How can a binder grip a surface where oily side chains sit right beside negative charges? This site on a phytocyanin domain-containing protein from the Solanaceae offers a short strand and nearby loops, with leucines, isoleucines and a tyrosine next to two aspartates. Covering the nonpolar groups is generally favorable, but shutting a charge away from water without a partner is costly.

The target sequence is: MAGCATNLMYLFLILGLAAPTLATEYMVGGSVGWSLDANLQLWLNGKTFKVGDVLVFNYDPKLCNLVQVDITGYSTCLPTNILYIDDSGKTTITLSKAGVFYYISSLSNTCLDGLKITITVL

The binder, a nanobody, starts as: QLQLVESGGGLVQAGGSMRLSCAASGSFSLKHVGWHRQAPGKQRELVAAILGSGTFYDDSVKGRFTISRDNTKNTVYLQMNSLKVEDTAVYYCARYKQAGEPDDYWGQGTQVTVSS

Structure prediction before any mutation:
Amino acid sequence: MAGCATNLMYLFLILGLAAPTLATEYMVGGSVGWSLDANLQLWLNGKTFKVGDVLVFNYDPKLCNLVQVDITGYSTCLPTNILYIDDSGKTTITLSKAGVFYYISSLSNTCLDGLKITITVL
Amino acid sequence: QLQLVESGGGLVQAGGSMRLSCAASGSFSLKHVGWHRQAPGKQRELVAAILGSGTFYDDSVKGRFTISRDNTKNTVYLQMNSLKVEDTAVYYCARYKQAGEPDDYWGQGTQVTVSS
């Protein structure tokens, strides 16, 4: 413990502060992004999502969009209950509560062709 | 504060046509909007939507109904042709939750009654 250089953990203990819990930011589909070219099931393998984590969907807005739906909309690709929609090309979702969440692309036949994902948040 | 007001409903004979209007107050975006309907004793269902540059129709109305938007009048329309008794419902206009606009908005509904 010297001078002006204090490691972050020691400073937290001196001030009575708990170390902050860092949220994990996930690029959905990895470097390929939110696209029919992504292997979304492979991307999901080994991931555990927690409250506070962030999902980033990167896509070409001329080819797809991002729609949050319920399980019926996910299963049928009919967005009968639209909970959220964005077509900007980059959609950032903060996972604010535990549960099961469903995302599709509703543009053209992209959902029927497989551009959809289920996210379970602990 | 966004308000959505539906109009144009009423009584029509089967095979007839009707146009519903949904006027939005203020300068809110109508980029993602839809028409839903609820028949007595049934759950509210999507009829048609404009989702950005794309349109979406329930299979039961495809080819008979057309959704459109006039941005200069801040109004969404539902043109309903070849109406059936099964189309009888209260029709609701909605503007969906989206980035930068965190709330859903729904109109009060307009009754459409199709007599045989």

Numbering runs sequentially along each chain and follows no antibody scheme. Each variant makes replacements in the working design, the best binder so far. All structures and effects here come from computational prediction, and none is measured.

## Variant 1

Is K31Y+K97L tolerated without loss of predicted affinity? No, some is lost. In CDR1, K31 forms a salt bridge with target D87, which tyrosine cannot reproduce. In CDR3, K97 lies against target Y84 and pairs its backbone with target I85. The variant has no reliable placement, so the blame cannot be divided.

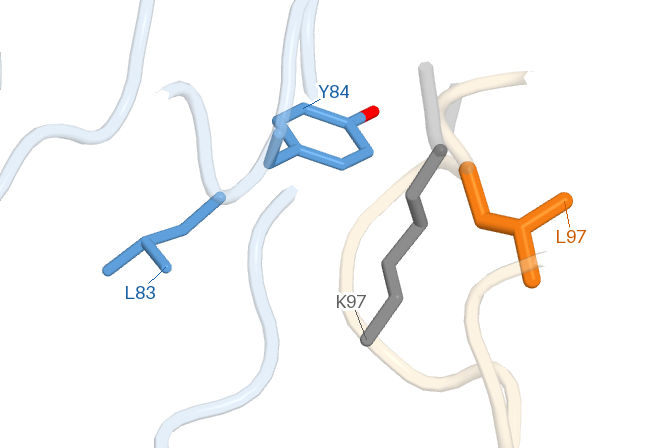
K97L near target L83 and Y84, with the old side chain gray, the new one orange and target residues blue. Only one of the repeated predictions is pictured each time, with dashes for its possible hydrogen bonds; the text counts only contacts that most of the models share.

## Variant 2

If we make K31Y+Y96V, do we lose predicted affinity? Yes, it falls. The salt bridge is given up again, and the CDR3 ring resting on target I82 becomes a small branched group. Either could matter, and the new contacts are uncertain.

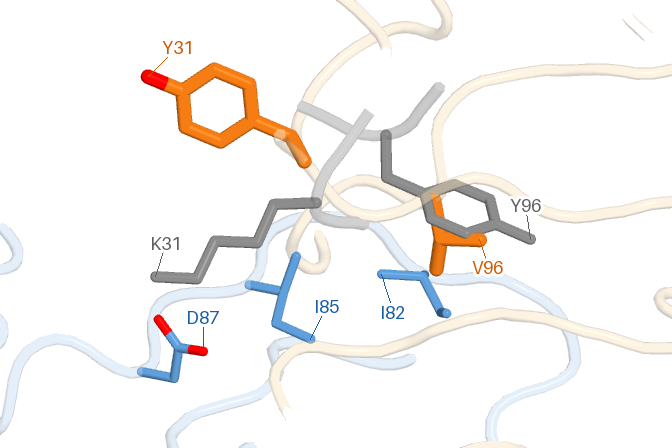
K31Y+Y96V overlaid on the earlier pose, with target I82, I85 and D87.

## Variant 3

What consequence does G54N+A99P have for binding? Predicted binding becomes much stronger, and this is now the working design. In CDR2, G54 only grazes target L107, whereas N54 packs against it and hydrogen bonds to the backbone of target S106. Binder F56 also gains contact with that serine.

In CDR3, A99 makes a backbone hydrogen bond to target Y84, while P99 instead rests on target Y84 and D86. Proline may stiffen the loop in a useful shape, but neither replacement can be credited alone.

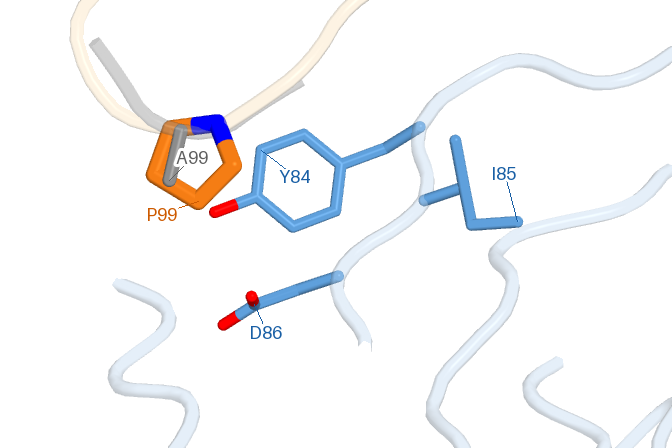
A99P beside target Y84, I85 and D86.

## Variant 4

Is the Y96F variant predicted to bind more strongly? No, it appears weaker. The ring still meets target I82 without its hydroxyl, but binder F56 loses contact with target S106. The hydroxyl may help position the binder indirectly.

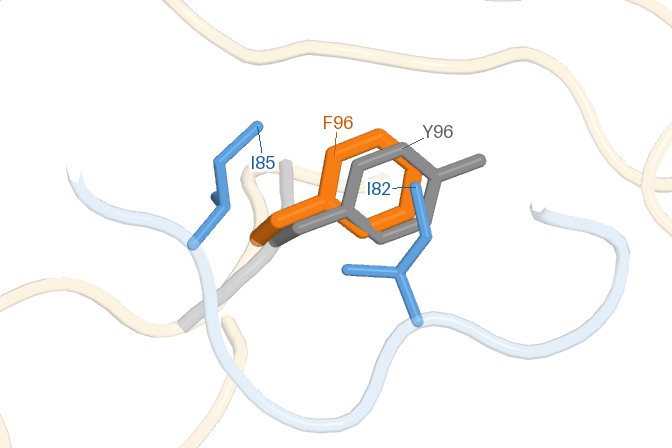
Y96F beside target I82 and I85.

## Variant 5

What would you expect G52K+Y96T to do to binding strength? The prediction is a severe weakening. G52 only brushes target D87, and although lysine would bring a complementary charge, it needs far more room. Threonine also removes the ring that covers target I82. No dependable pose emerges to show which matters.

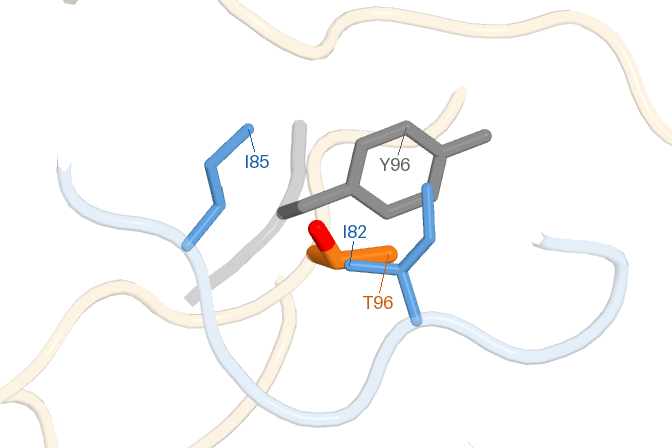
Y96T overlaid on the earlier pose, with target I82 and I85.

## Variant 6

Is K97I+P99K tolerated without loss of predicted affinity? No, it drops. I97 keeps the contacts with target Y84 and I85 and adds target L83. K99 leaves target Y84 but gains a salt bridge to target D86 and hydrogen bonds to target S88 and the backbones of target I85 and K90. These richer contacts do not explain the decline, though losing proline's rigidity might.

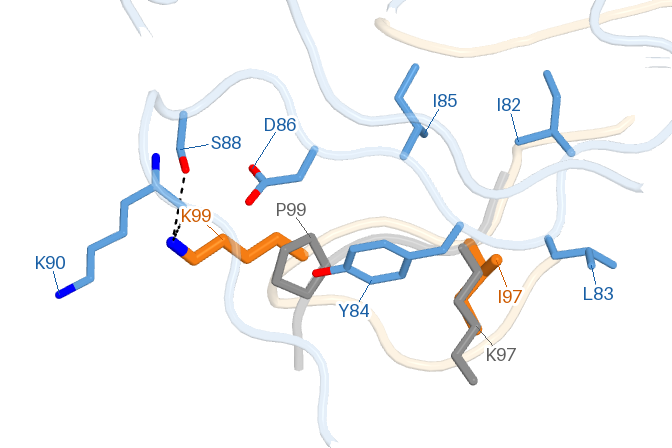
K97I+P99K with target L83, Y84, I85, D86, S88 and K90.

## Variant 7

If we make K31D+P99Y, do we lose predicted affinity? Yes, it falls sharply, and the binder finds no convincing position. Aspartate puts a negative charge where K31 pairs with target D87, which probably causes repulsion. Tyrosine meanwhile replaces the compact proline lying on target Y84 and D86.

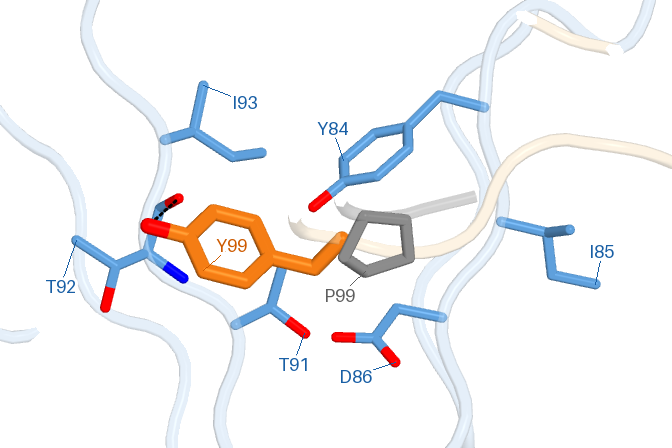
P99Y near target Y84, I85 and D86.

## Variant 8

What consequence does H32F+P99Y have for binding? Modelled binding becomes much weaker. In CDR1, H32 touches target I85 and hydrogen bonds to target D87, while F32 lies across target I85, D86 and D87 without that bond. Y99 keeps target Y84 but trades target D86 for I93 and a hydrogen bond to the T94 backbone. Either exchange could be costly.

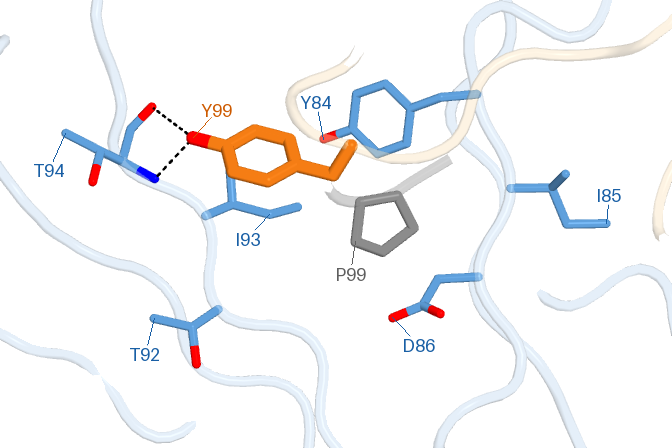
P99Y with target Y84, D86, I93 and T94.

## Variant 9

Is the S53I+P99F variant predicted to bind more strongly? No, it appears far weaker, with no trustworthy pose. S53 in CDR2 scarcely reaches target L107, while P99 sits on target Y84 and D86. Both replacements add nonpolar bulk, which the loops may be unable to accommodate.

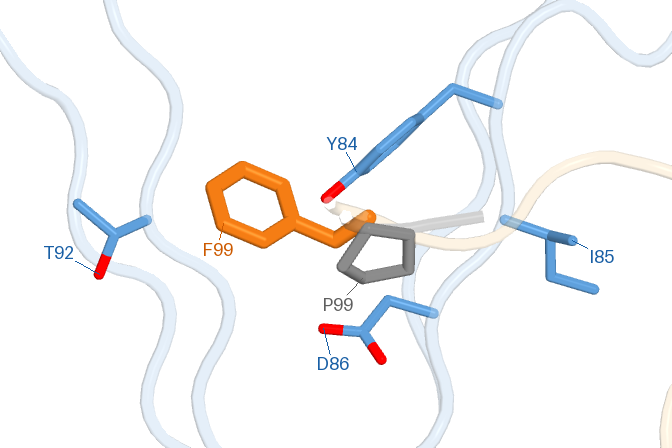
P99F near target Y84, I85, D86 and T92.

## Variant 10

What would you expect Y96M+P99N to do to binding, if anything? It is predicted to weaken it greatly. CDR3 exchanges both rings, one on target I82 and one on target Y84 and D86, for flexible side chains. The loop may lose its shape, but the modelled complex is too uncertain to tell.

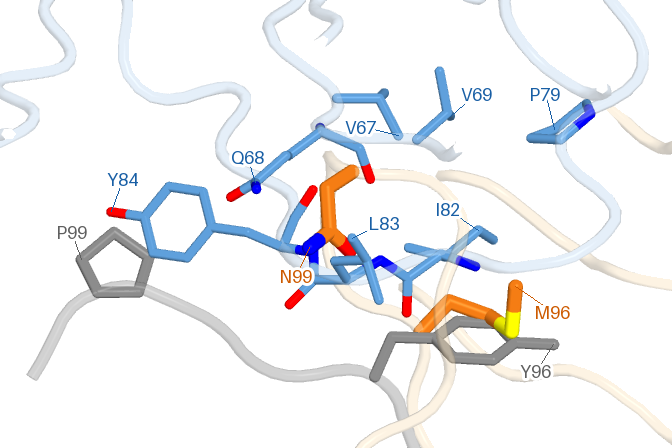
Y96M+P99N overlaid on the earlier pose, with target P79, I82, L83 and Y84.

## Variant 11

Is H32S+N54I tolerated without loss of predicted affinity? No, the loss is large, and the docking is unreliable. Serine is probably too short to span target I85 and D87 as histidine does. Isoleucine's side chain cannot supply asparagine's hydrogen bond to the backbone of target S106.

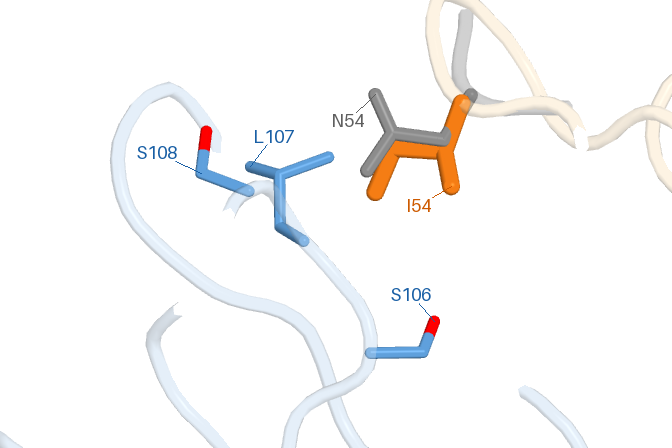
N54I overlaid on the earlier pose, with target S106, L107 and S108.

## Variant 12

If we make H32F alone, do we lose predicted affinity? Yes, it falls steeply, and no clear binding mode remains. In this working design H32 both touches target I85 and hydrogen bonds to target D87. Phenylalanine cannot make that bond, which may matter in this particular arrangement.

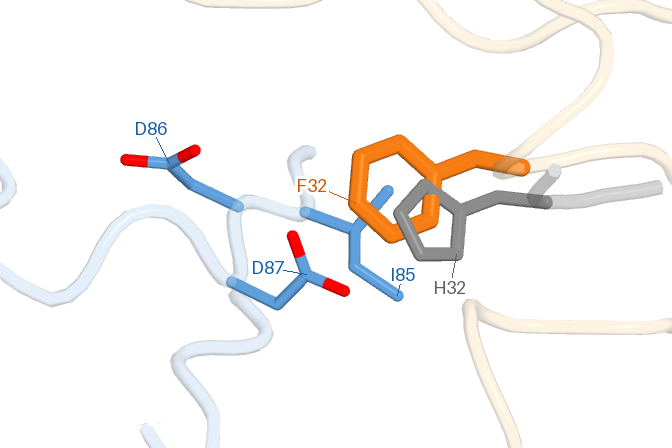
H32F near target I85, D86 and D87.

## Variant 13

What consequence does F56Y+D103E have for binding? Predicted binding becomes stronger, and both replacements join the working design. In CDR2, F56 contacts target L78, P79 and S106. Y56 lets go of the leucine, keeps the other two and adds hydrogen bonds to the serine's side chain and backbone. Binder Q98 also picks up target I85.

Position 103 in CDR3 has no lasting target contact before or after. That makes tyrosine the likelier contributor, although the pair is not separated.

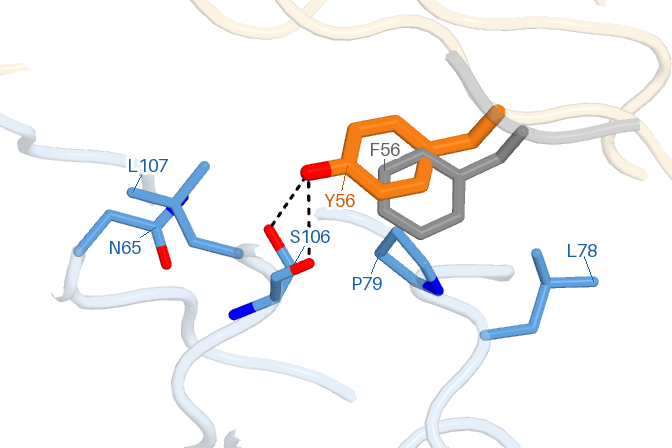
F56Y with target L78, P79 and S106.

## Variant 14

Is Y96F predicted to strengthen binding in this working design? No, binding again appears weaker. Contact with target I82 survives, but binder Y56 loses its packing and hydrogen bonds to target S106. As in variant 4, removing the hydroxyl seems to disturb another part of the interface.

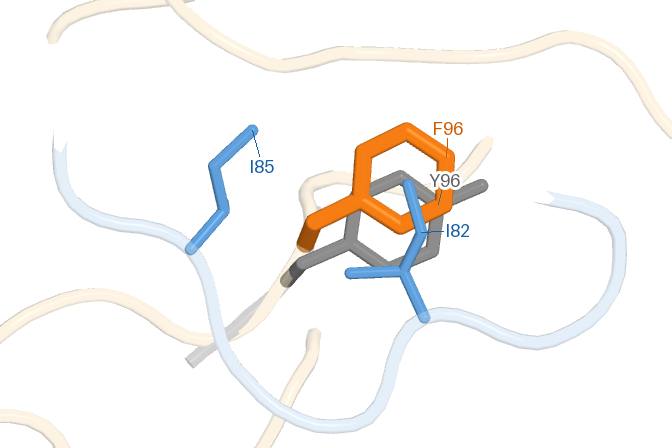
Y96F near target I82 and I85.

## Variant 15

What would you expect H32L+P99M to do to binding strength? The computed effect is a large weakening, without a credible pose. Leucine replaces a flat ring on target I85, and methionine replaces the proline on target Y84 and D86. Nonpolar character alone seems insufficient at this pair of positions.

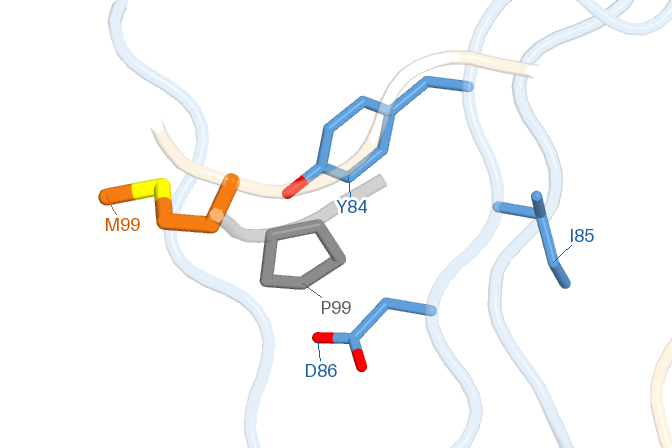
P99M overlaid on the earlier pose, with target Y84, I85 and D86.

## Variant 16

Is H32F tolerated in this working design without loss of predicted affinity? Yes, it even improves, and F32 is carried forward. H32 here contacts only target I85, while F32 covers target I85, D86 and D87. The gain comes even though binder Y56 loses its packing and hydrogen bonds to target S106.

This variant differs from variant 12 only by F56Y+D103E. With those present, histidine already lacks its hydrogen bond to target D87, so phenylalanine plausibly adds packing at less cost.

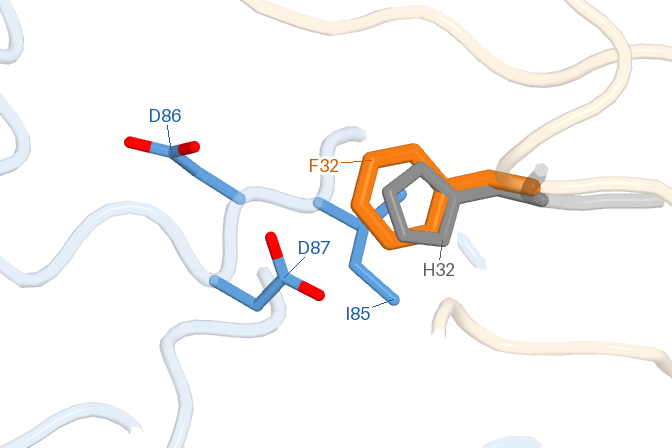
H32F beside target I85, D86 and D87.

## Variant 17

If we now make Y96F, do we lose predicted affinity? Yes, it falls a long way. Y96 rests on target I82, but F96 has no persistent target contact, and the binder shifts position. This again suggests that the hydroxyl helps seat the binder, though the contacts do not reveal how.

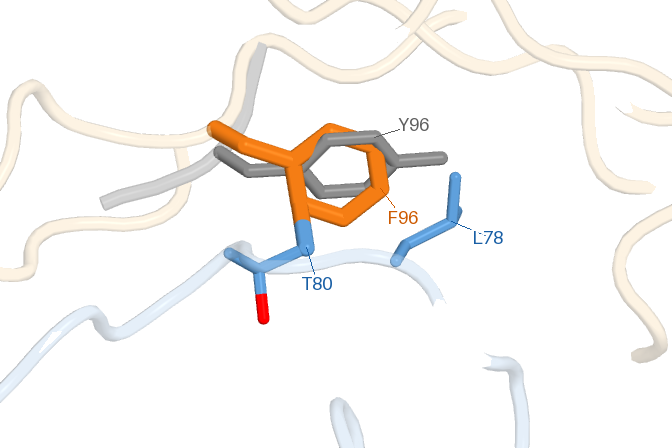
Y96F with the old binder overlaid on the new pose, near target L78 and T80.

## Variant 18

What consequence does F32E+S53N have for binding? Predicted binding becomes much weaker, and the placement is uncertain. Glutamate replaces the ring covering target I85, D86 and D87, probably sacrificing packing and repelling both aspartates. S53 only skims target D87, but its replacement may contribute too.

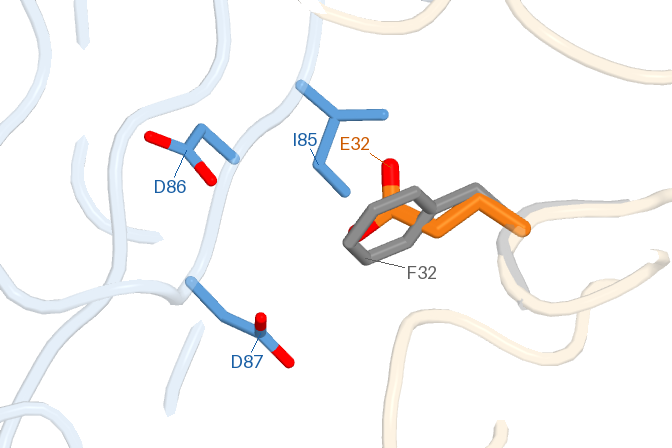
F32E overlaid on the earlier pose, with target I85, D86 and D87.

## Variant 19

Is the P99V variant predicted to bind more strongly? No, it appears far weaker. Valine touches target Y84 and D86 just as proline does, so the contacts offer no explanation. Because the two are similar in size, this single replacement suggests that proline's ring and its restraint on the backbone are what count.

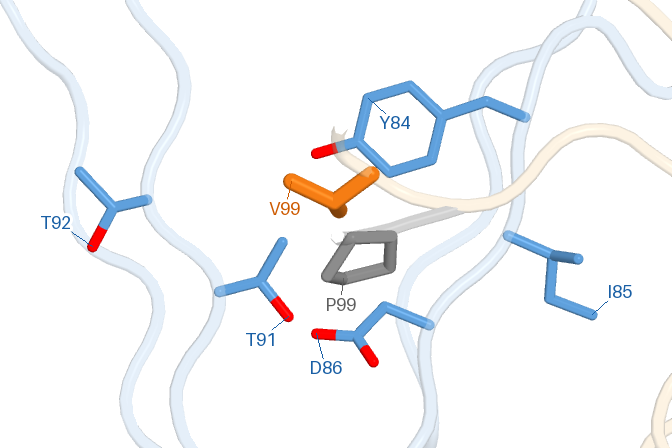
P99V beside target Y84, I85 and D86.

## What the predictions favor

The best design is variant 16, which carries H32F+G54N+F56Y+A99P+D103E. It has a confidently modelled interface and is predicted to bind far better than the starting nanobody.

Its sequence is: QLQLVESGGGLVQAGGSMRLSCAASGSFSLKFVGWHRQAPGKQRELVAAILGSNTYYDDSVKGRFTISRDNTKNTVYLQMNSLKVEDTAVYYCARYKQPGEPEDYWGQGTQVTVSS

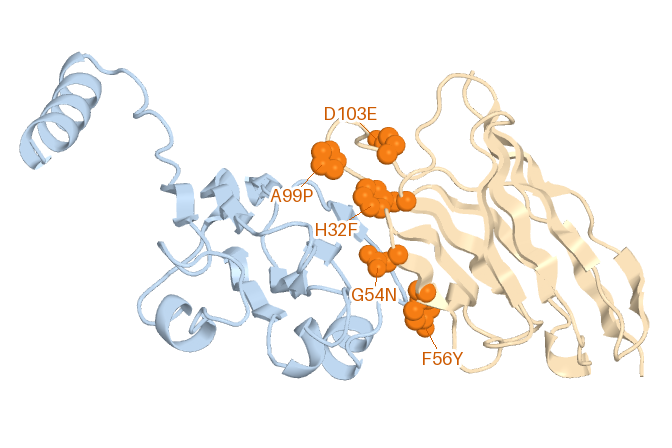
The final complex, with the target pale blue, the binder pale orange and side chains that differ from the start as orange spheres.

The predictions favor a CDR3 held along the target's strand, with the K97 backbone bonded to target I85, proline at 99 against target Y84 and D86, and tyrosine at 96 on target I82. Single replacements support the last two most directly, since even valine at 99 and phenylalanine at 96 do worse.

At the acidic end of the site, the favored design pairs K31 with target D87 and lays a flat ring at 32 over target I85. Histidine is preferred there without F56Y+D103E, and phenylalanine with it. Around the target's loops, binder L46 meets target T80, binder L51 covers target P79, I82 and I85, binder N54 meets target L107, and binder Y56 rests on target P79. The two binder leucines are never varied, and N54 and Y56 arrive in paired replacements, so their individual value is less certain.

The predictions argue against acidic side chains at binder positions 31 and 32, against losing the ring at 32, and against replacing Y96 or P99, although the first two warnings rest on combined replacements. This target appears to reward well-seated rings and a restrained loop more than extra contacts.